Mutating a nanobody against the sulfurtransferase subunit TusB

The target was TusB, a sulfurtransferase complex subunit from Candidatus Methylospira mobilis, and the binder was a 115-residue nanobody. Every structure described here, and every gain or loss in binding, was estimated by computation rather than measured.

Target sequence, possibly a single domain of the protein: MSTLHLLSQPQALEACLSRAEEGDVVLILGAGALVCRHPEKCATRINLQWRVMRDALEMHGITEARLPHSLQCIDYAAFVDLAAAASRCLSWF

Starting nanobody sequence: QVQLQESGGGLVQPGGSLRLSCAASGSIFRIIMIGWYRQPPGKQREWVATILINGKEIYADSVKGRFAISRDNAKNTVYLQMNDLKPEDTAVYYCNAISPRSDSWGQGTQVTVSS

A model of the two together, with the target as the first chain:
Amino acid sequence: MSTLHLLSQPQALEACLSRAEEGDVVLILGAGALVCRHPEKCATRINLQWRVMRDALEMHGITEARLPHSLQCIDYAAFVDLAAAASRCLSWF
Amino acid sequence: QVQLQESGGGLVQPGGSLRLSCAASGSIFRIIMIGWYRQPPGKQREWVATILINGKEIYADSVKGRFAISRDNAKNTVYLQMNDLKPEDTAVYYCNAISPRSDSWGQGTQVTVSS
Repeated sequence: MSTLHLLSQPQALEACLSRAEEGDVVLILGAGALVCRHPEKCATRINLQWRVMRDALEMHGITEARLPHSLQCIDYAAFVDLAAAASRCLSWF
Repeated sequence: QVQLQESGGGLVQPGGSLRLSCAASGSIFRIIMIGWYRQPPGKQREWVATILINGKEIYADSVKGRFAISRDNAKNTVYLQMNDLKPEDTAVYYCNAISPRSDSWGQGTQVTVSS
């Protein structure tokens, strides 16, 4: 079973991480991209699949090239594919 | 910006049915999914069901077989048909729209299942 966690606000990161299990996907969108300015927690939880929307990075002026390799930047089509593959979708805000 | 308006809540007896509506307006062209969440009295908000832009429907185990999510693209509206309602389904039901740049929440609609 795989859960897609949708992180749209930076202050919801800890709640999301408390529920996230090995192999789950954390997709960062919207204002959640602010966590990417200090991505240490993303780099620490290597048992999770980390994704961030390119649109969200652009909104907040965050340079994709400076992100850790574990935090994969994706586009709209990949988002749709992740959502279609998930058995649960949980929104964290 | 996406605005969401829920409607269709109310008081119903156990075993009854209700249909909730979530009307979306504004910048809706990038919405990937619309979901229903609920917050029971004194409890945290919990996920109920999601419909994706490609039409895939995903349900929480607690509602599978009783609830059905659907979409009318002409009206930009998502519905939650709730059948065989039980007292534990009592909650404020919220719709949520997810796009690459943001998420949006409605104001909620109260569903009360009581004899």

Residues are numbered sequentially along each chain, not by an antibody scheme. The site on the target combined helical residues (Asp55, Tyr76, Phe79, Val80, Ala83, Ala84), strand residues (Leu6, Met53, Arg88 to Ser91) and loop residues (Ser8, Ala86, Ser87, Phe93). The starting nanobody engaged it with all three binding loops, CDR1 to CDR3, and part of its framework. Each variant was built on, and compared with, the best design so far, called the baseline.

Variant 1. Ile32→Lys + Lys56→Ile + Arg101→Gly was assessed against the baseline, and its predicted binding was worse. In CDR1, Ile32 had packed against target Tyr76, Phe79 and Val80, a hydrophobic patch ill suited to a charge. Lys56 in CDR2 had hydrogen-bonded to the backbone of target Ala84, and Arg101 in CDR3 had touched target Asp55 and Met59. No reliable pose emerged, and any of the three mutations could have been responsible.

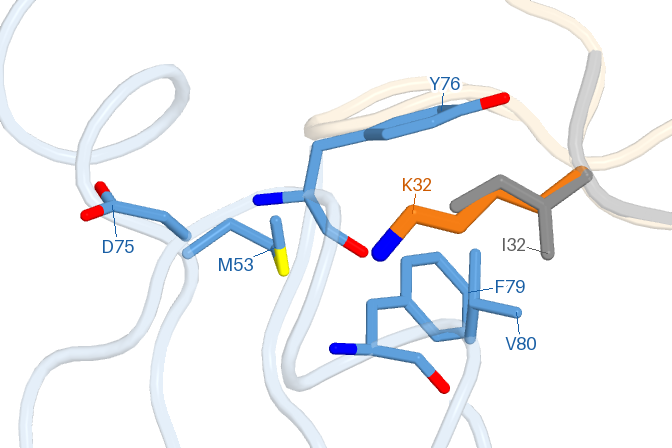
Ile32→Lys laid onto the baseline pose, with the old side chain in gray, the new one in orange and target residues, including Tyr76, Phe79 and Val80, in blue. Throughout, dashed lines are the polar contacts of just the one model drawn; some don't hold up in repeat predictions, and the text doesn't count them.

Variant 2. In the modelled complex, Lys56→Leu + Pro100→Trp + Asp103→Trp bound less favorably than the baseline. In CDR3, Pro100 had rested against target Met53, Asp55 and Tyr76, while Asp103 had hydrogen-bonded to target Ser8. Two bulky rings may have crowded these places, although the pose was too uncertain to show it.

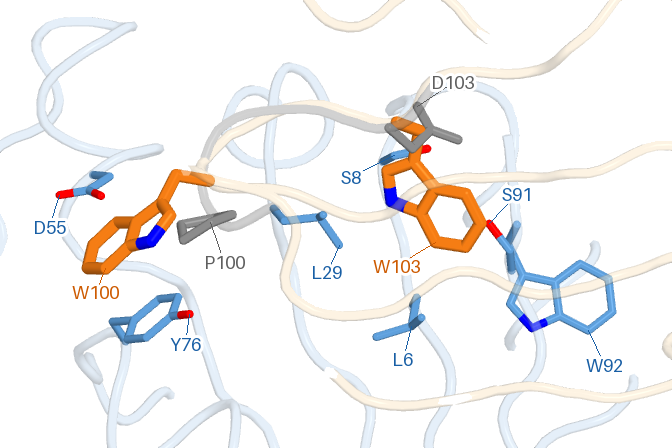
Pro100→Trp and Asp103→Trp laid onto the baseline pose, near target Ser8, Asp55 and Tyr76.

Variant 3. For Lys56→Leu alone, the prediction was, in a word, worse. The new contacts could not be established, but leucine lacks the amino group with which lysine can donate a hydrogen bond to a backbone carbonyl. Losing the bond to target Ala84 was therefore a plausible cost here and in both earlier variants.

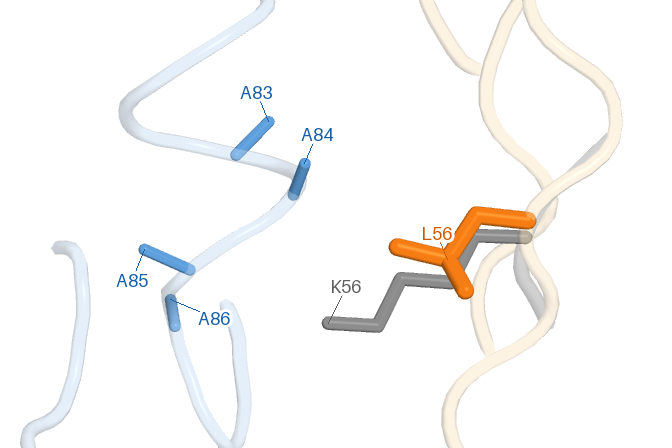
Lys56→Leu beside target Ala83 to Ala86.

Variant 4. Leu52→Trp was compared with the baseline and predicted to bind worse. Leu52 in CDR2 had lain against target Ala83 and Ala84. Alanines let a partner approach a helix closely, perhaps leaving too little room for tryptophan, though the model gave no dependable placement.

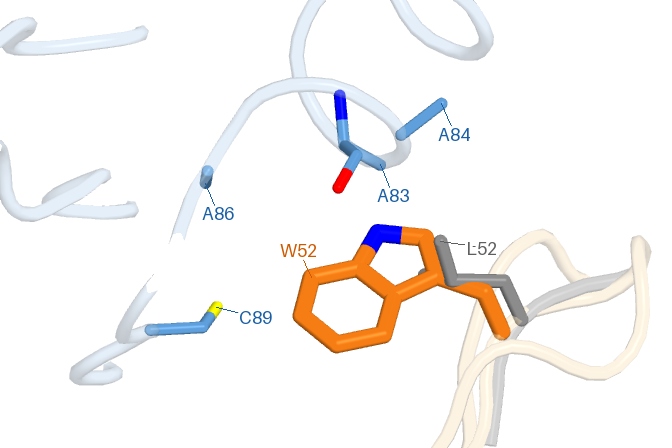
Leu52→Trp near target Ala83, Ala84 and Cys89.

Variant 5. In simulation, Met33→Arg + Pro100→Arg was predicted to bind far less favorably than the baseline. Met33 in CDR1 had packed against target Leu6, Phe79 and Cys89, where burying a charge would probably be costly. Arginine at 100 might have paired with target Asp55, but with no trustworthy pose, neither mutation's share could be determined.

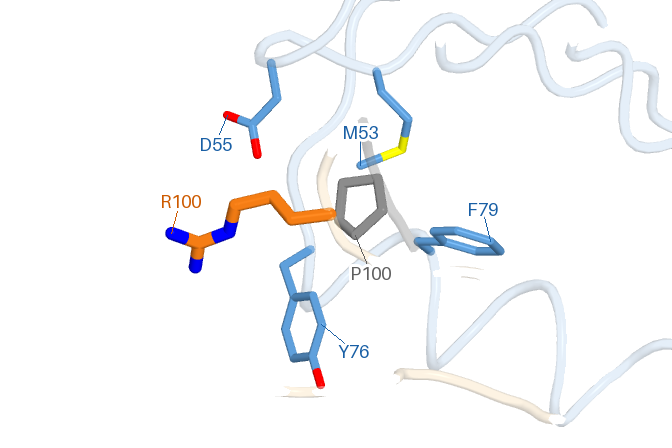
Pro100→Arg laid onto the baseline pose, near target Met53, Asp55 and Tyr76.

Variant 6. The computed verdict on Ile53→Val + Asn54→Phe was worse. In CDR2, Ile53 had packed against target Val80, while Asn54 only grazed target Ala84. Valine may have shortened a useful contact, or phenylalanine may have been too large; the uncertain structure did not distinguish these explanations.

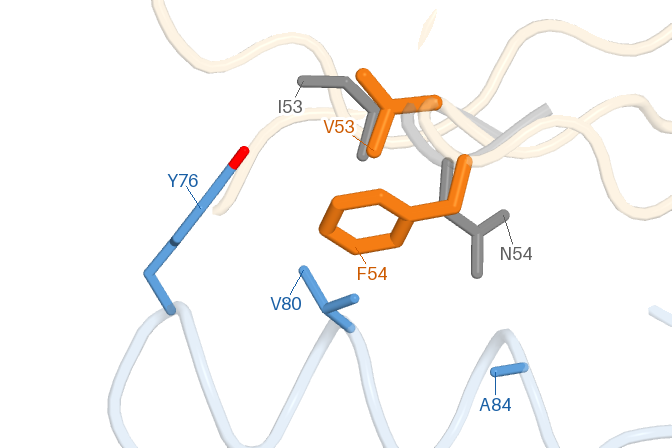
Ile53→Val and Asn54→Phe near target Tyr76, Val80 and Ala84.

Variant 7. Thr50→Arg + Ile53→Asn + Arg101→Asp was evaluated next, and its expected binding was worse than the baseline's. A long, charged residue replaced Thr50, which had just brushed target Cys89 from CDR2, and a polar one replaced the isoleucine beside target Val80. Aspartate at 101 also risked repelling target Asp55. Each was a possible liability, and the complex could not be modelled with confidence.

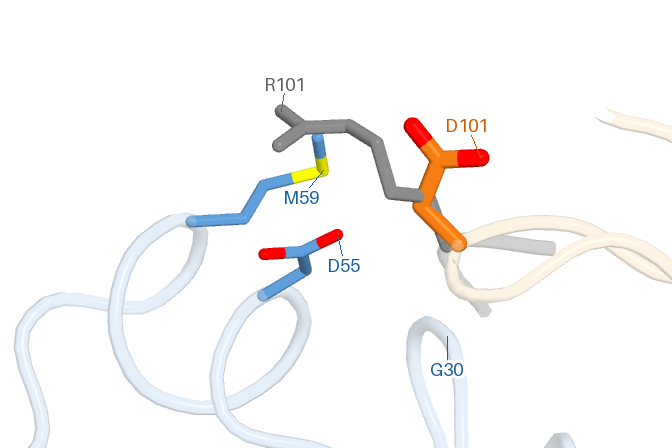
Arg101→Asp near target Gly30, Asp55 and Met59.

Variant 8. When modelled with the target, Pro100→Ser bound less favorably than the baseline. Serine probably offered less surface than proline to target Met53, Asp55 and Tyr76, and may have been too short to compensate with a hydrogen bond. Its placement remained unresolved.

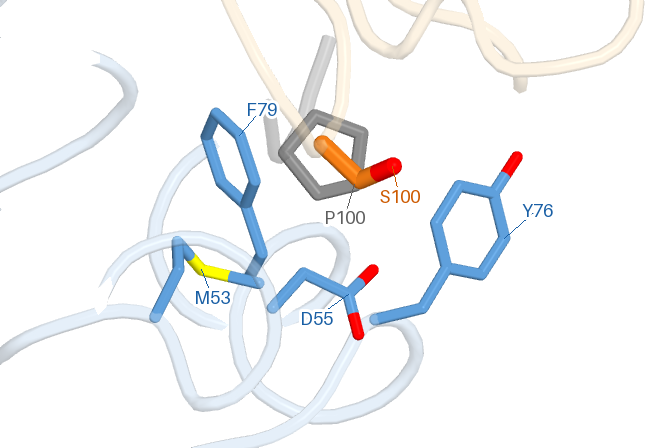
Pro100→Ser laid onto the baseline pose, near target Met53, Asp55, Tyr76 and Phe79.

Variant 9. For Ile53→Asp, the prediction came down to one word: worse. A carboxylate is a poor partner for target Val80, which cannot replace the water that a charge gives up on burial. Although no pose was reliable, the result suggested that position 53 preferred a hydrophobic side chain.

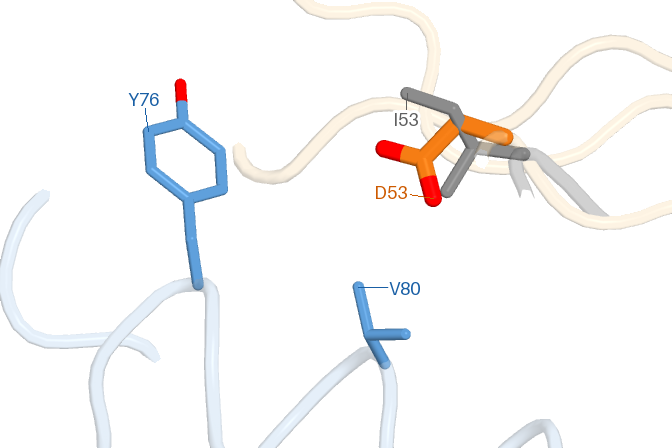
Ile53→Asp near target Tyr76 and Val80.

Variant 10. Ile58→Gln + Pro100→Gln was set against the baseline, and its predicted binding was better. In CDR2, Ile58 had simply packed against target Ser87, whereas Gln58 hydrogen-bonded to the backbone of target Ala86 and Cys89 and lay against target Arg88. Gln100 kept proline's packing partners and added a hydrogen bond to target Asp55.

Glutamine's reach and polar amide seemed to suit both places, though neither mutation was tested alone. Elsewhere, binder Arg30 lost its salt bridge to target Asp55, and binder Met33 and Ile53 lost contact with target Phe79 and Val80, respectively. This variant became the baseline.

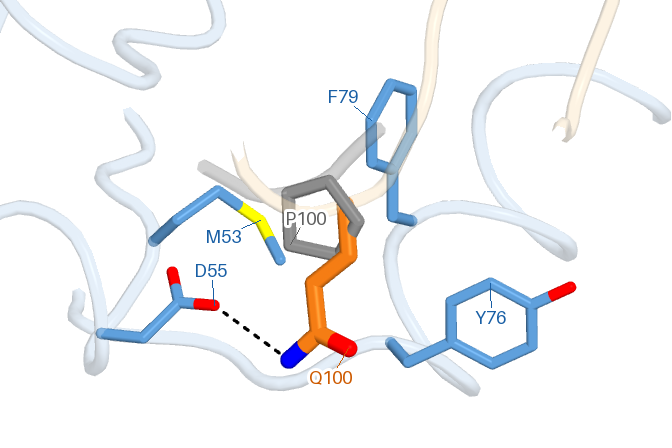
Pro100→Gln near target Met53, Asp55, Tyr76 and Phe79.

Variant 11. In the modelled complex, Ile98→Trp bound far less favorably than the baseline. Ile98 in CDR3 had fitted against target Leu6 and Phe79. Tryptophan is also hydrophobic, so its size and shape were the likelier problem, though there was no credible pose to confirm a clash.

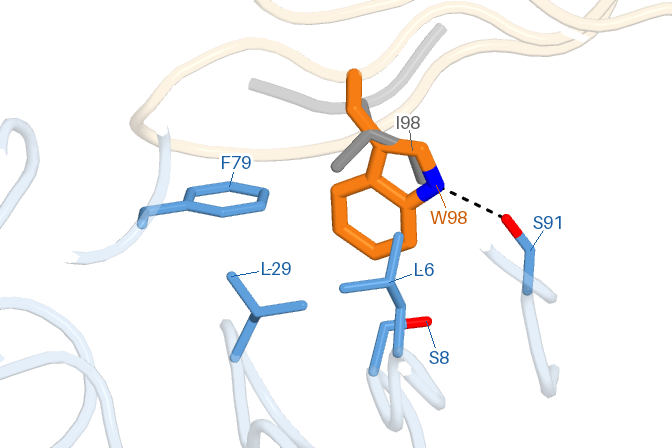
Ile98→Trp near target Leu6, Leu29 and Phe79.

Variant 12. Summed up, Ile32→Leu + Gln58→Leu + Ser99→Trp was predicted to be far worse. Leucine changed the branching at 32, against target Tyr76, Phe79 and Val80, and removed the hydrogen-bonding amide at 58. Tryptophan added bulk in CDR3 where Ser99 had only skimmed target Leu29 and Phe79. The model settled on no clear arrangement, so the causes could not be separated.

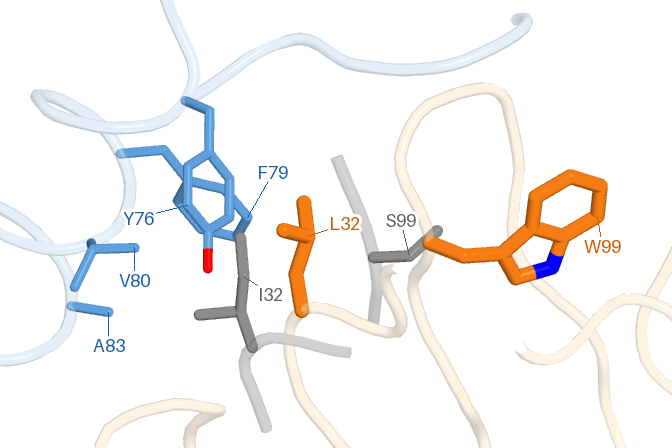
Ile32→Leu and Ser99→Trp near target Tyr76, Phe79, Val80 and Ala83.

Variant 13. Leu52→Pro was weighed against the baseline, and its computed binding was far worse. Leu52 now packed only against target Ala83, a modest contact to explain so large a loss. Proline restricts the backbone and lacks an amide hydrogen, so it may have distorted CDR2, although the pose was inconclusive.

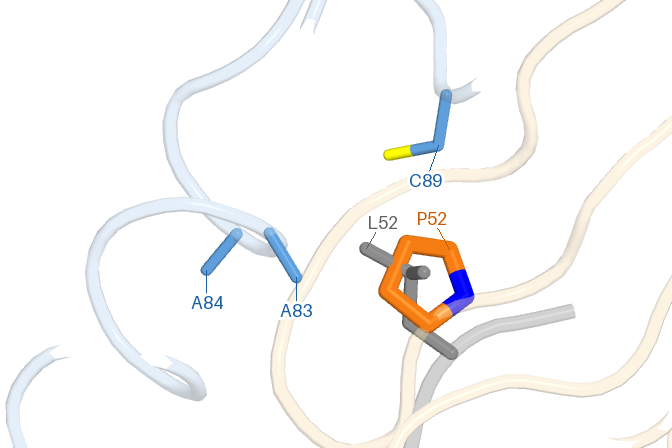
Leu52→Pro near target Ala83, Ala84 and Cys89.

Variant 14. In the model, Arg101→Gly bound less favorably than the baseline. Arg101 had formed a salt bridge with target Asp55, packed against target Met59 and made a backbone-to-backbone hydrogen bond with target Gly30. Gly101 instead used its backbone to hydrogen-bond to target Asp55 and Tyr76. Binder Gln100, next to it, lost its contacts with target Met53 and Asp55, suggesting that removing the side chain had unsettled the loop.

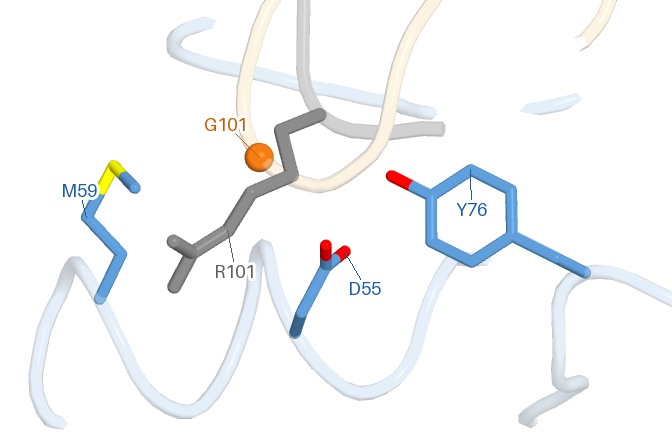
Arg101→Gly near target Asp55, Met59 and Tyr76.

Variant 15. In a word, the prediction for Ile32→Val was better. Valine kept the packing against target Tyr76, Phe79 and Val80 with one carbon fewer. The backbone of binder Ile31 gained a hydrogen bond to target Tyr76, and binder Ile53 regained its contact with target Val80. The smaller branched residue may have let both loops settle closer, and it was carried forward.

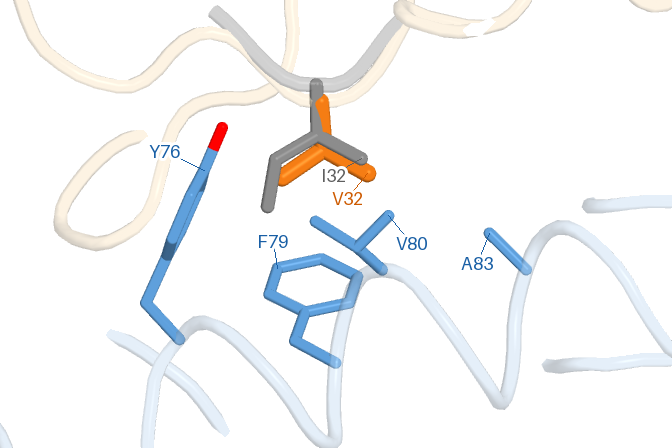
Ile32→Val near target Tyr76, Phe79, Val80 and Ala83.

Variant 16. Asn54→Thr was compared with the baseline, and its predicted binding was better. Asparagine had made only glancing contact with target Ala84, and threonine made equally marginal contact with target Val80. These contacts did not explain the gain, which might have come from the conformation of CDR2. Thr54 joined the baseline.

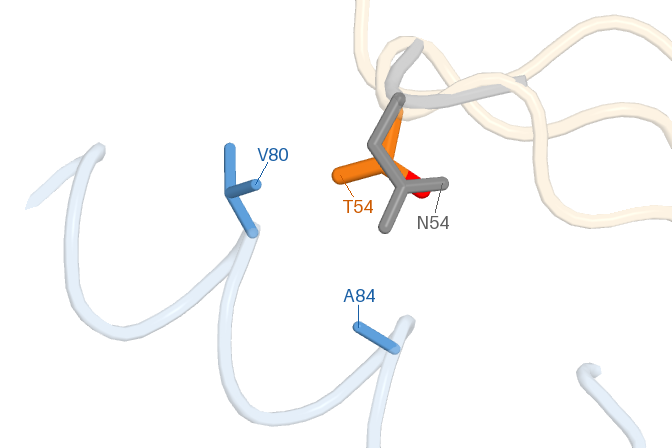
Asn54→Thr near target Val80 and Ala84.

Variant 17. In simulation, Leu52→Val + Ile98→Val + Arg101→Tyr was predicted to bind more favorably than the baseline. Val52 touched target Ala83, where leucine had most recently reached both Ala83 and Ala84, and Val98 still packed against target Leu6 and Phe79. Tyr101 lay against target Asp55, giving up arginine's salt bridge.

Elsewhere, binder Met33 regained target Phe79, binder Gln58 packed against target Ser87, and binder Asn96 hydrogen-bonded to target Ser91. Binder Tyr37 stopped packing against that serine, as did binder Gln100 against target Met53 and Asp55. The interface appeared to have reseated slightly, but no single mutation could be credited. All three were carried forward.

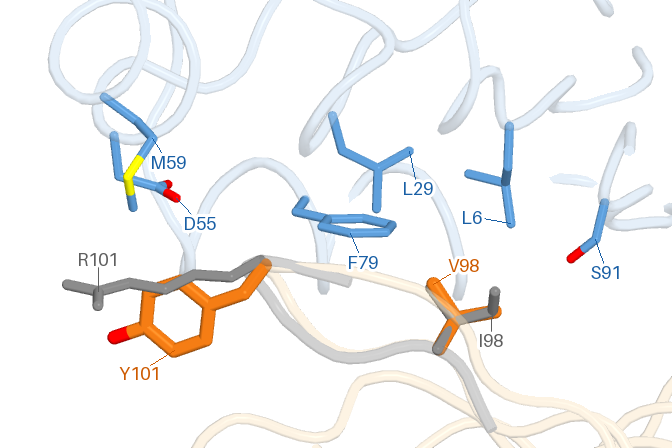
Ile98→Val and Arg101→Tyr near target Leu6, Asp55, Met59 and Phe79.

Variant 18. For Arg30→Tyr + Gln58→Leu, the computed verdict was worse. In CDR1, Tyr30 packed against target Tyr76, as arginine had. Leu58 still touched target Ser87 and Arg88 but could not make glutamine's hydrogen bonds to the backbone of target Ala83, Ala86 and Cys89, a likely though unisolated cost. Binder Tyr37 gained a hydrogen bond to target Ser91, while binder Ile31 and Gln100 lost theirs to target Tyr76 and Asp55, respectively. The baseline was unchanged.

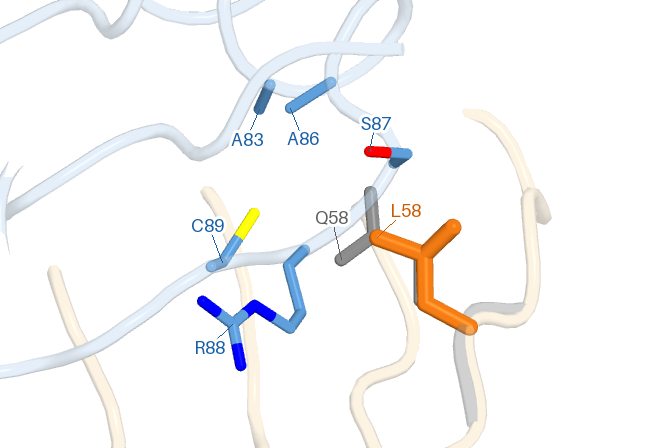
Gln58→Leu near target Ala83 and Ala86 to Cys89.

The best design overall was variant 17, which differed from the start by Ile32→Val + Leu52→Val + Asn54→Thr + Ile58→Gln + Ile98→Val + Pro100→Gln + Arg101→Tyr. It was predicted to bind far better than the starting nanobody, and its interface was modelled with confidence.

Final nanobody sequence: QVQLQESGGGLVQPGGSLRLSCAASGSIFRIVMIGWYRQPPGKQREWVATIVITGKEQYADSVKGRFAISRDNAKNTVYLQMNDLKPEDTAVYYCNAVSQYSDSWGQGTQVTVSS

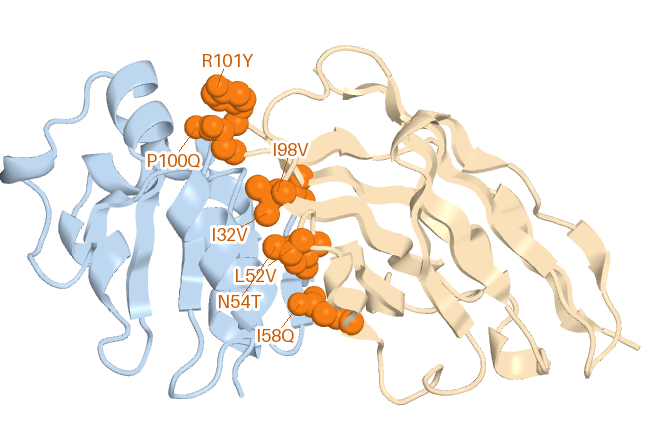
The whole final complex, with the target in pale blue, the nanobody in pale orange and the side chains that differ from the start as orange spheres.

The predictions favored uncharged, hydrophobic side chains of moderate size at the center of the site. Binder Val32, Met33 and Val98 together covered target Leu6, Tyr76, Phe79, Val80 and Cys89, while binder Val52 and Ile53 met target Ala83 and Val80. Framework residues, never varied, extended the interface: Trp47 against target Arg88 and Leu90, Arg45 and Trp105 against target Phe93, and Tyr37 bonded to the backbone of target Ser91.

Around this center, the predictions favored polar side chains long enough to reach a hydrogen-bonding partner. Binder Lys56 and Gln58 bonded to the target backbone between Ala83 and Cys89, and binder Gln100, Asp103 and Asn96 bonded to target Asp55, Ser8 and Ser91, respectively. Arginine or tyrosine could serve at binder position 101, so a salt bridge to target Asp55 appeared dispensable, and threonine was preferred to asparagine at 54.

Among single mutations in the binder, the predictions disfavored tryptophan at 52 or 98, proline at 52, aspartate at 53, leucine at 56, serine at 100 and glycine at 101. Combined mutations also argued, less directly, against a charge at 32 or 33 and against leucine at 58.